The target is an ABM domain-containing protein from Lacticaseibacillus, and the sequence shown may be just one domain of it. The ABM family takes its name from antibiotic biosynthesis monooxygenases, though its members have varied roles.

Target sequence: MTNRIQTVFGTQAVLRTLLHNQDQQFLLAPSNHGADYALLDLSGTGKYAMPVSYRPIILTGQVALNEYIHFMHFGLTSDDVAVFEANMAKLIDQRDQYPGVGMMCLMREEGPEVNYMLMTSWLRGSNYFALKTTPAFKPLQAFTNRAASANGYFETGYKVVDPATLN

The binder is an 86-residue minibinder made of helices.

Starting design: SEEEEELRRFFEEFRDEFIRRAERILSRSGLSPREQLNEMAGLQTLFHHRFIRQMARFGLGDLSFQEFLRDILGEDLYRRFMRLFQ

Modelled complex:
């Protein structure tokens, strides 16, 4: 398991210049028009000036080109840590039963605050939305509300760019 | 309101800090073009992540960071800072 996952945000043009490892770097196109691209680096060895860095806690599966990737960010308090991580482990433990699933990775953002990110990838975006209707997801929905009332909750969606399609 | 004033202070401090850091990167001697791009990408990443998290705390979604940045810098400064990526 890698010790660190890094993300960098910017325009496609900027992030394209930082790509050098097609196996462990993924260029992510935003689902929302006008939003920023992301570069996802699973190697732990990227030399970015000021990345958003994460320590992976649970990592299963793999990301593939042209898949949908969803980031869920939970700004929680220390009181939530044990219960949150237990619920996330239970969700991820069922990974192989979710249609179209790729990677599921729970990670802690580096820094003093209790910030988590759940990264999931899917053959299609509709697979992700179907996950949200499962019983395993219900406790997680409660944490999106708790984070929104605490240190914030936000989510972003992306598609993994096939480098062969870049101009 | 107090929320509106807090947002204005956040935007003004955000703008001033971004300009200060961006100008330092562009004026640093000894940086190769690739190193400048990496530093600017890092600056945008830091400010993008801060922006999104702060907007989430205020219940403001659906805001584009690039459009926000263009608005607070003005078109001339925005284009100058983003020229490296053109």
């Amino acid at each position: 398991m890698t010790n660190r996952i890094q993300t960098v945000f910017g325009t496609q043009a900027v992030l394209r210049t930082l790509l050098h490892n097609q196996d462990q770097q993924f260029l992510l196109a935003p689902s929302n028009h006008g939003a920023d691209y992301a570069l996802l680096d699973l190697s732990g060895t990227g030399k970015y000036a000021m990345p958003v860095s994460y320590r992976p806690i649970i990592l299963t599966g793999q990301v593939a080109l042209n898949e949908y990737i969803h980031f869920m960010h939970f700004g929680l308090t220390s009181d939530d840590v044990a219960v949150f991580e237990a619920n996330m482990a239970k969700l991820i433990d069922q990974r192989d039963q979710y249609p179209g699933v790729g990677m599921m990775c729970l990670m802690r953002e580096e820094g003093p605050e209790v910030n988590y990110m759940l990264m999931t990838s899917w053959l299609r975006g509709s697979n992700y939305f179907a996950l949200k209707t499962t019983p395993a997801f219900k406790p997680l929905q409660a944490f999106t509300n708790r984070a929104a009332s605490a240190n914030g909750y936000f989510e972003t969606g992306y598609k993994v760019v096939d480098p062969a399609t870049l101009n | 309101s107090e929320e509106e004033e807090e947002l204005r202070r956040f935007f003004e401090e955000f703008r001033d800090e971004f300009i200060r850091r961006a100008e330092r990167i562009l004026s640093r001697s000894g940086l190769s073009p690739r190193e400048q791009l990496n530093e600017m990408a890092g600056l945008q990443t830091l400010f993008h992540h801060r922006f999104i998290r702060q907007m989430a705390r205020f219940g403001l979604g659906d805001l584009s960071f690039q459009e926000f940045l263009r608005d607070i810098l003005g078109e001339d400064l925005y284009r100058r800072f983003m020229r490296l990526f053109q």

Every structure and every binding outcome described here is computed, not measured, so whether any of these designs really binds is unknown.

The target site combines a greasy surface with scattered polar groups. Target strands supply Val8, Phe9, Val52 and Phe154, along with the acid Glu109 and the polar Asn115 and Asn151. A target helix adds Val14, Thr17 and Leu18, and loops add Asp36, Lys47, Tyr48, Ala49 and Met50. In the starting model, the binder's helix 2 lies across most of this. Its Leu43 and Leu46 meet target Met50, its Ile52 and Ala56 meet Phe154, and its His49 and Arg53 both engage Glu109. Each trial below changes the reference, meaning the best design so far, and replaces it only if the prediction improves.

Trial 1: what happens when two helix 2 positions change together, Gly42Ala near the target's Met50 loop and Arg57Thr near target Asn151?

Result: The pair is predicted to impair binding, and the reference stays. Gly42 lightly touches Ala49 and Met50, and Arg57 lightly touches Asn151 and Gly152. The model finds no dependable placement for either replacement. Thr57 is shorter and uncharged, which may cost some reach, but the two effects cannot be separated.

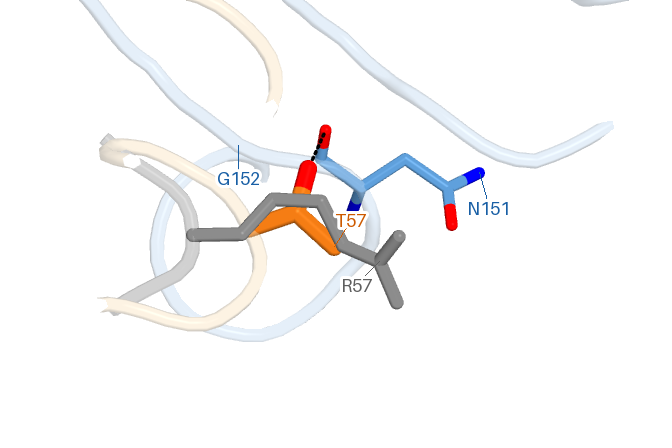
Close-up of Arg57Thr with target residues Asn151 and Gly152; the old side chain is gray, the new one orange and the target blue. Here and below, any dashes link polar atoms that lie close in one sampled model; the description keeps to bonds found in a majority of the models.

Trial 2: can the binder take Arg34Lys, Leu43Tyr and Arg53Val on helix 2, plus Gln66Val on helix 3?

Result: The modelled interface deteriorates greatly, so the reference is kept. Arg53 starts with a salt bridge to Glu109, a hydrogen bond to Asn115 and contact with Phe154. Valine has no charge to offer Glu109, a likely part of the loss. Arg34's bond to the backbone of Thr17 and Leu43's contact with Met50 are also put at risk, and none of the new side chains is placed reliably.

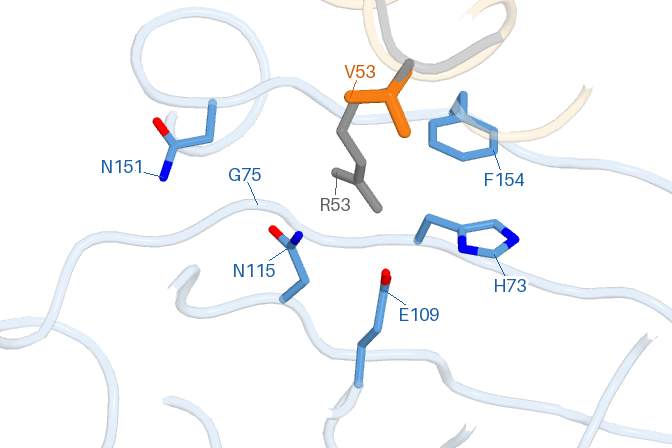
Close-up of Arg53Val with target residues His73, Gly75, Glu109, Asn115, Asn151 and Phe154.

Trial 3: does Asp62Asn, a single mutation in the loop after helix 2, matter?

Result: The calculation sees essentially no change, and the reference stays. Neither Asp62 nor Asn62 makes a steady contact with the target, which fits the flat outcome. The one difference is elsewhere, where binder Asn38 no longer rests against target Tyr48.

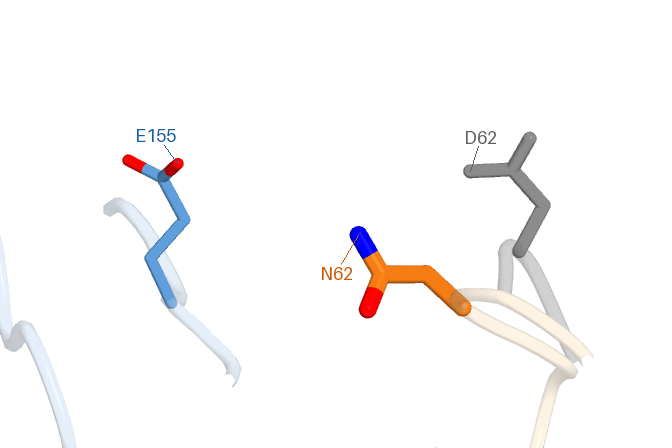
Close-up of Asp62Asn with target residue Glu155.

Trial 4: what do Leu43Phe, Gln44Arg and Ala56Tyr on helix 2 do together with Gln66Asn on helix 3?

Result: Predicted binding is about level, so the reference is not replaced. Arg44 gains a salt bridge with Asp36, as opposite charges allow, and Tyr56 keeps Ala56's contact with Phe154. Against that, Phe43 holds Met50 more loosely than Leu43 did, and Asn66 loses Gln66's light touch on Thr11 and Asp36. Gains and losses may offset each other.

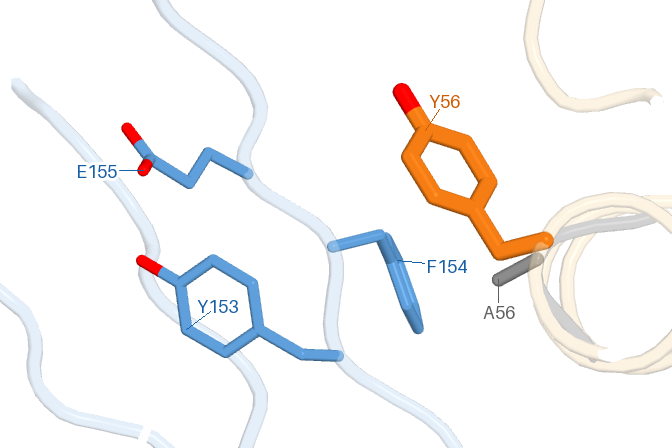
Close-up of Ala56Tyr with target residues Tyr153, Phe154 and Glu155.

Trial 5: how does the binder respond to Leu43Trp alone, in the middle of helix 2 and facing target Met50?

Result: This mutation is disfavored by the calculation, and the reference stays. Leu43 sits firmly against Met50, while Trp43 only grazes it. The larger ring system probably fits this spot less well. Leu37 gains contact with Val14, but that does not rescue the prediction.

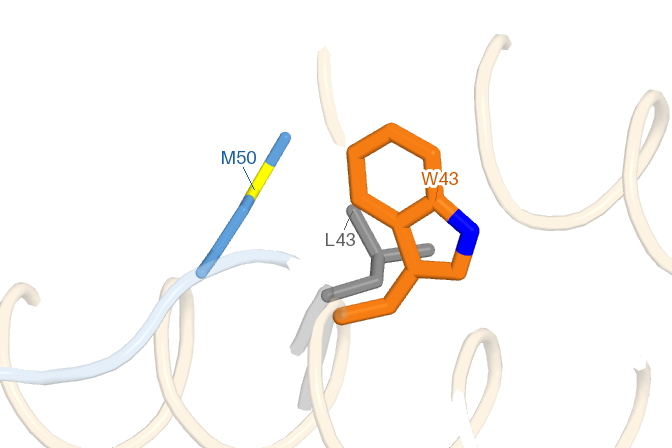
Close-up of Leu43Trp with target residue Met50.

Trial 6: what follows from Arg21Asn on helix 1, Ala41Tyr and Thr45Ala on helix 2, and Phe65Val on helix 3?

Result: Binding is predicted to be strongly impaired, and the reference is unchanged. Thr45 touches Val8, Phe9 and Pro51 and hydrogen-bonds to the backbone of Phe9. Alanine has no hydroxyl to make that bond, a plausible contributor. Ala41 lies near Val8, Phe9, Val14 and Leu18, and Phe65 meets Asp36, but the model places none of the four new residues with confidence.

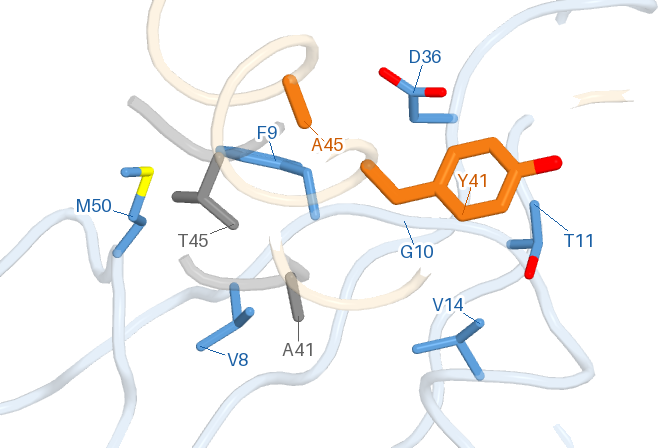
Close-up of Thr45Ala and Ala41Tyr with target residues Val8, Phe9, Gly10, Thr11, Val14, Asp36 and Met50.

Trial 7: can helix 2 accept Arg34Met at its start and Gly42Asp near the Met50 loop?

Result: The calculation disfavors the pair by a wide margin, so the reference remains. Methionine cannot reproduce Arg34's charged side chain, which hydrogen-bonds to the backbone of Thr17. Gly42 has only light contact with Ala49 and Met50, and Asp42 adds bulk and charge there. Neither new residue settles clearly, and the blame cannot be divided.

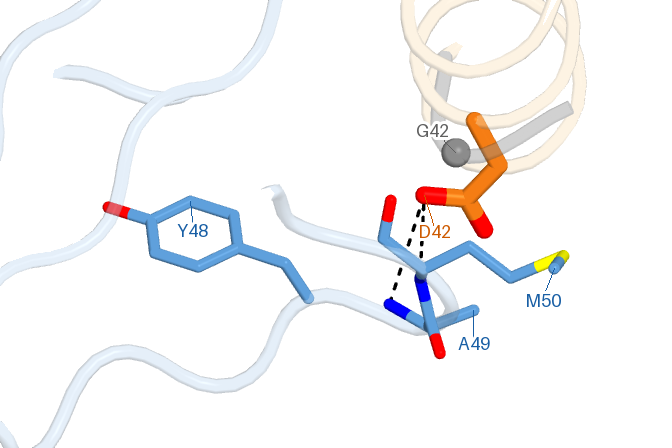
Close-up of Gly42Asp with target residues Tyr48, Ala49 and Met50.

Trial 8: what does Ala41Phe do by itself, on the helix 2 face near target Val14 and Leu18?

Result: It is predicted to impair binding, and the reference holds. Ala41 makes light contact with Val8, Phe9, Val14 and Leu18. Phe41 is greasy too, yet the model cannot place it reliably, so size rather than polarity is the likelier problem.

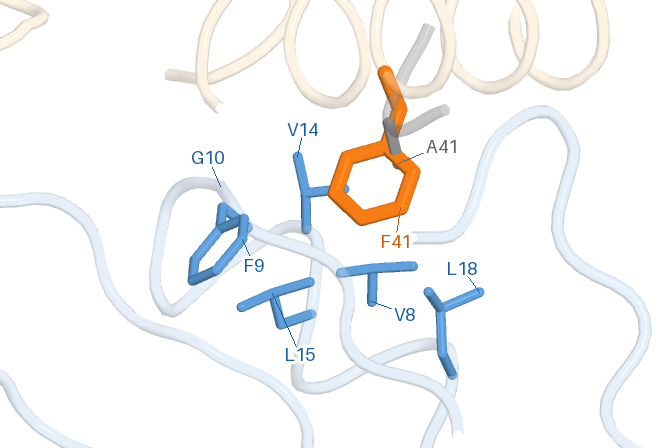
Close-up of Ala41Phe with target residues Val8, Phe9, Gly10, Val14, Leu15 and Leu18.

Trial 9: how do Thr45Asn and Ile52His on helix 2 fare with Gln66Glu on helix 3 and Tyr78Leu on helix 4?

Result: The modelled interface becomes far worse, and the reference stays. Ile52 rests on Phe154, and histidine is a more polar partner for that aromatic ring, which may hurt. Thr45's contacts around Phe9 are also disturbed, and Glu66 brings a negative charge near Asp36. Tyr78 had no steady target contact to lose. No single mutation can be singled out.

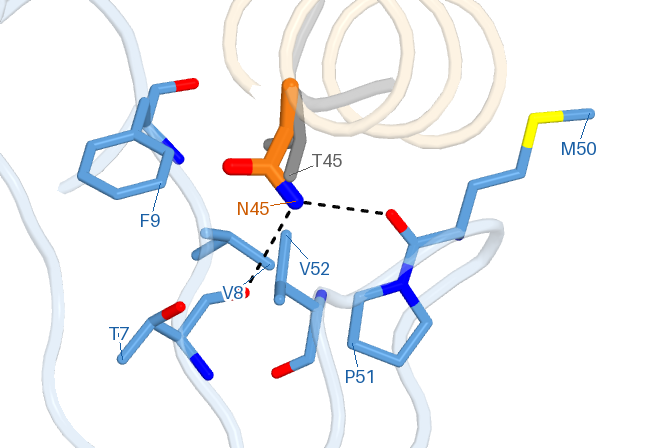
Close-up of Thr45Asn with target residues Thr7, Val8, Phe9, Met50, Pro51 and Val52.

Trial 10: what happens with Arg34Asn, Leu37Phe and Arg53Ser on helix 2, together with Phe85Tyr near the binder's C-terminus?

Result: A large loss of binding is predicted, and the reference is retained. Serine is short and uncharged, so it cannot keep Arg53's salt bridge with Glu109. Arg34's bond to Thr17, Leu37's contact with Thr17 and Phe85's contact with Val14 are all altered at once, and the new side chains have no trustworthy placement, so the shares stay unknown.

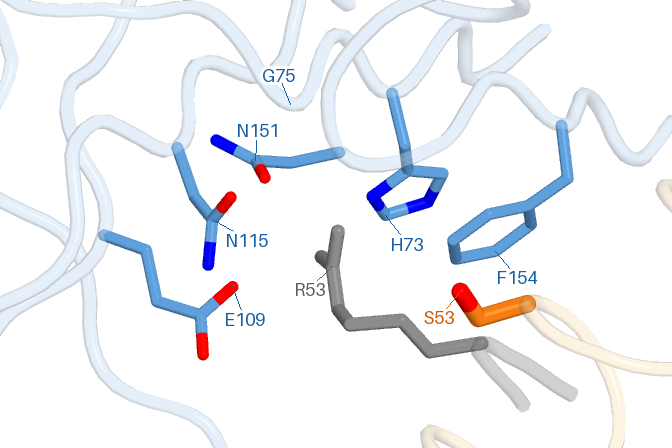
Close-up of Arg53Ser with target residues His73, Gly75, Glu109, Asn115, Asn151 and Phe154.

Trial 11: can helix 2 carry Arg34Ile, Leu37Arg, Leu43Met and Arg57Leu together?

Result: The set is disfavored by the calculation, so the reference stays. Ile34 loses the hydrogen bond to Thr17, as expected for a side chain with no polar group, and Met43 touches Met50 only lightly. Arg37 still meets Thr17, and Leu57 gains contact with Asn151. Elsewhere Arg15 pairs with Asp36, but Thr45, Leu46 and Ala56 each lose a contact.

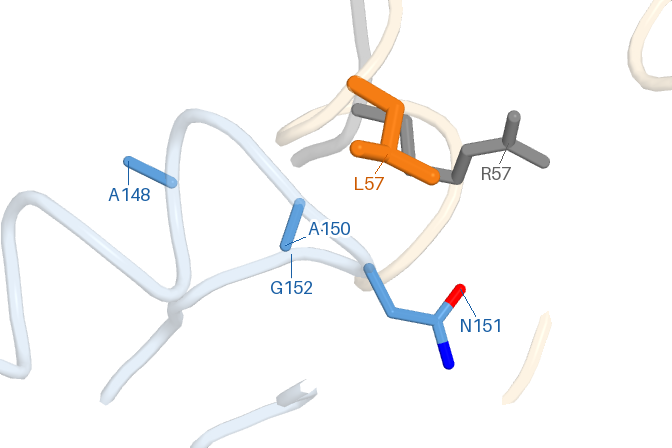
Close-up of Arg57Leu with target residues Ala148, Ala150, Asn151 and Gly152.

Trial 12: what do Thr45Ser and Ile52Met on helix 2 do alongside Asp62Asn and Ser64Asn in the following loop?

Result: Binding is predicted to improve greatly, and this design becomes the new reference. Ser45 retains a hydroxyl and the bond to Phe9's backbone, Met52 still covers Phe154, and Asn64 keeps the bond to Gly34's backbone. Yet Leu37 and Asn38 lose contacts, so the contacts do not explain the size of the gain. Asp62Asn alone is neutral in trial 3, but the other three are not separated.

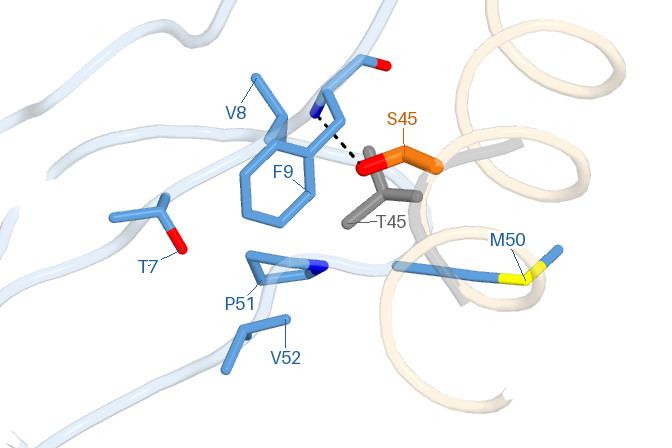
Close-up of Thr45Ser with target residues Thr7, Val8, Phe9, Met50, Pro51 and Val52.

Trial 13: does the new reference tolerate Gly42Arg, His48Asn and Ala56Asn on helix 2 with Phe65Ile on helix 3?

Result: No; the modelled interface deteriorates sharply, and the reference stays. His48 contacts Phe9 and Asp36 and hydrogen-bonds to Asp36, while Ala56 sits against Gly152 and Phe154. Asn56 puts a polar group beside that aromatic ring, a possible cost. All four replacements are placed uncertainly, so the cause remains shared.

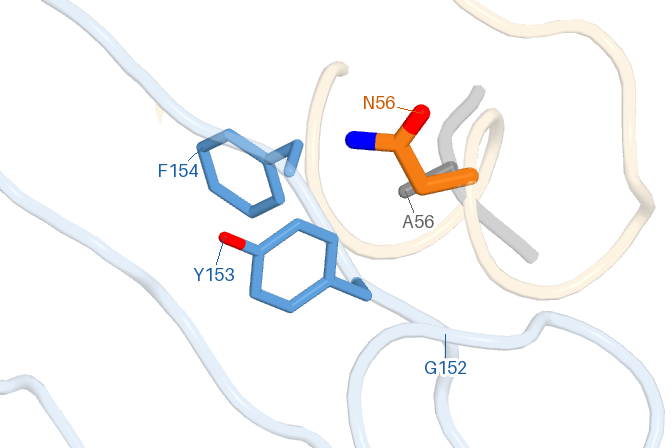
Close-up of Ala56Asn with target residues Gly152, Tyr153 and Phe154.

Trial 14: what does Leu43Phe do alone, now that the reference has changed?

Result: It is predicted to impair binding, so Leu43 remains. Both leucine and phenylalanine touch Met50 only lightly here, so the contacts do not account for the drop. The bulkier ring may simply suit the spot less well.

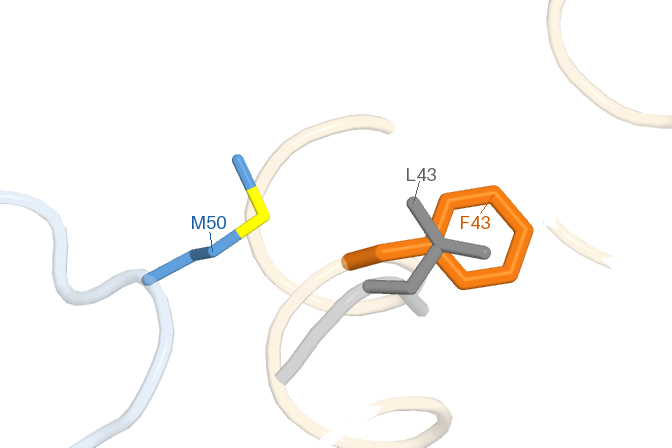
Close-up of Leu43Phe with target residue Met50.

Trial 15: how do Leu37Asp, near target Val14, and His49Tyr, near target Glu109, affect helix 2?

Result: Together they are strongly disfavored by the calculation, and the reference stands. His49 touches Val52 and Glu109 and hydrogen-bonds to Glu109, an arrangement the model does not reliably replace with tyrosine. Asp37 also puts a charge where Leu37 lightly touched greasy Val14, which is likely unfavorable. The pair leaves their shares unresolved.

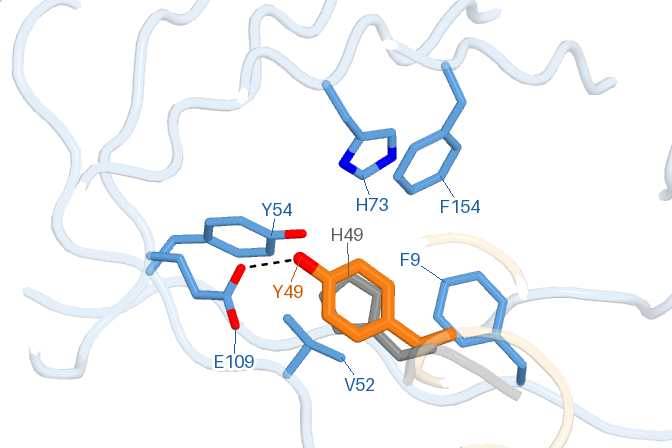
Close-up of His49Tyr with target residues Phe9, Val52, Tyr54, His73, Glu109 and Phe154.

Trial 16: can Phe14Met on helix 1, away from the target, make any difference?

Result: Yes; it is predicted to improve binding and becomes the reference. Neither side chain has a steady target contact. The gains appear on helix 2, where Ala41 now meets Leu18 and Arg57 forms a salt bridge with Glu113 and a hydrogen bond to the backbone of Asn151. The effect is presumably indirect, but the contacts do not show how it arises.

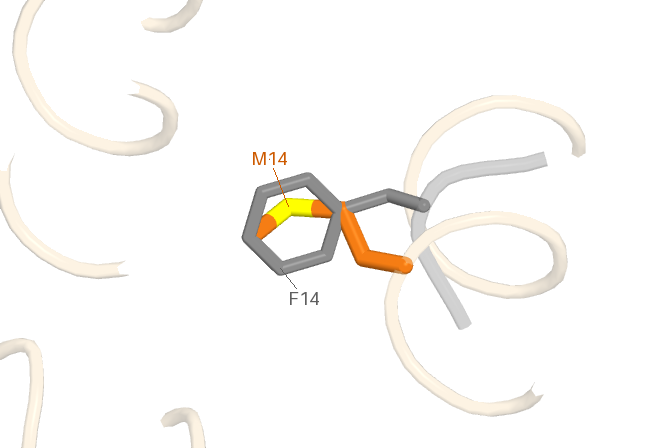
Close-up of Phe14Met, with no target residue close enough to be drawn.

Trial 17: what do the neighbors Gln36Arg and Leu37Ile do near the start of helix 2?

Result: The modelled interface improves, and the pair is carried forward. In this reference Leu37 has no steady target contact, whereas Ile37 rests against Thr17. Arg36, like Gln36, makes none. The new contact at position 37 is a plausible source of the gain, though the mutations are not tested apart.

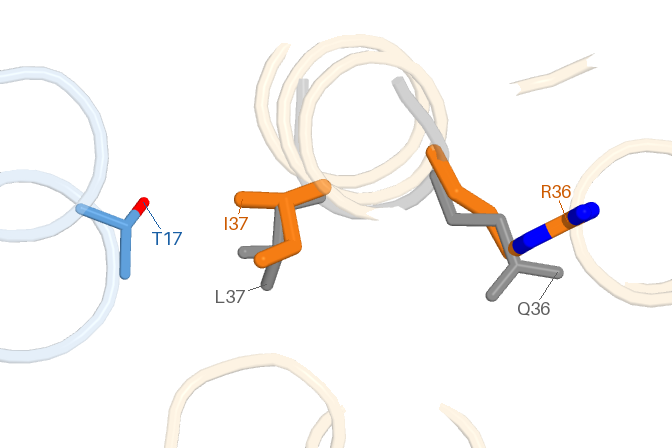
Close-up of Leu37Ile and Gln36Arg with target residue Thr17.

Trial 18: can helix 2 take Asn38Glu by the Lys47–Ala49 loop and His48Trp by target Asp36?

Result: The pair is predicted to impair binding severely, and the reference stays. Trp48 keeps His48's contacts and adds Thr156. Glu38, however, loses Asn38's hydrogen bonds to the backbone of Lys47 and Ala49 and its contact with Tyr48, touching Leu18 instead. Ile37, Ala41 and Gln44 also lose contacts. The lost bonds are a likely factor, but the pair is not separated.

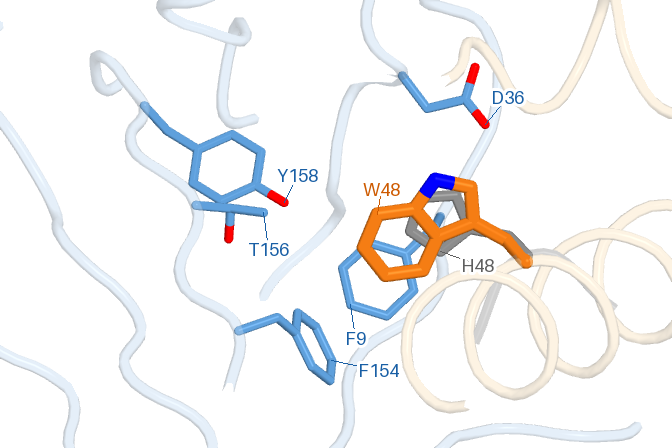
Close-up of His48Trp with target residues Phe9, Asp36, Phe154, Thr156 and Tyr158.

Which design is best overall? It is the reference set in trial 17, which carries Phe14Met, Gln36Arg, Leu37Ile, Thr45Ser, Ile52Met, Asp62Asn and Ser64Asn. Its binding is predicted to be far better than the start's, and its modelled interface is confident.

Final design: SEEEEELRRFFEEMRDEFIRRAERILSRSGLSPRERINEMAGLQSLFHHRFMRQMARFGLGNLNFQEFLRDILGEDLYRRFMRLFQ

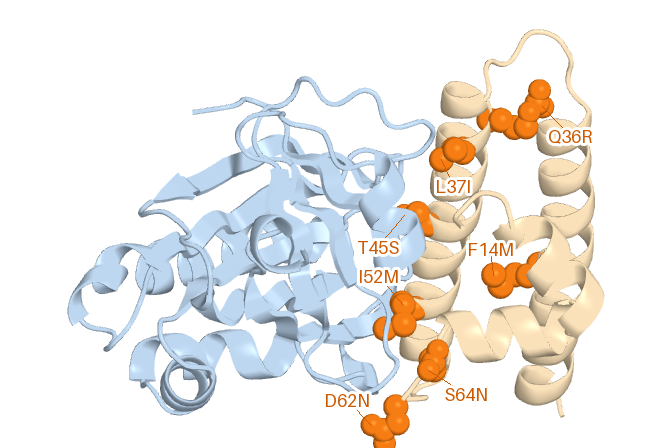
The whole final complex, with the target in pale blue, the binder in pale orange and the side chains that differ from the start as orange spheres.

What does this target want from a binder? The predictions favor a helix whose small and greasy side chains alternate with well-placed polar ones. Position 43 favors leucine against Met50: tryptophan and phenylalanine each do worse alone, although phenylalanine is neutral within one group. Position 41 favors alanine beside Leu18, since phenylalanine alone impairs the prediction. Position 52 suits a greasy side chain against Phe154; methionine belongs to a strongly improved group, and histidine to a much poorer one.

Among polar positions, a small hydroxyl side chain at 45 can bond to Phe9's backbone, and asparagine at 38 reaches the Lys47–Ala49 loop. His48 engages Asp36, while His49 and Arg53 engage Glu109. Every replacement tried at 38, 48, 49 or 53 falls in a group that does far worse, so keeping these residues is the cautious choice, not a proven need. Arg34 is less clear: its bond to Thr17 is absent from the final model.

The predictions advise against bulky rings at 41 and 43, and against removing the positive charge that faces Glu109. They also caution against changing Gly42, as all three replacements sit in losing groups. Finally, trial 16 shows that a residue without target contact can still matter, so contacts alone are an incomplete guide.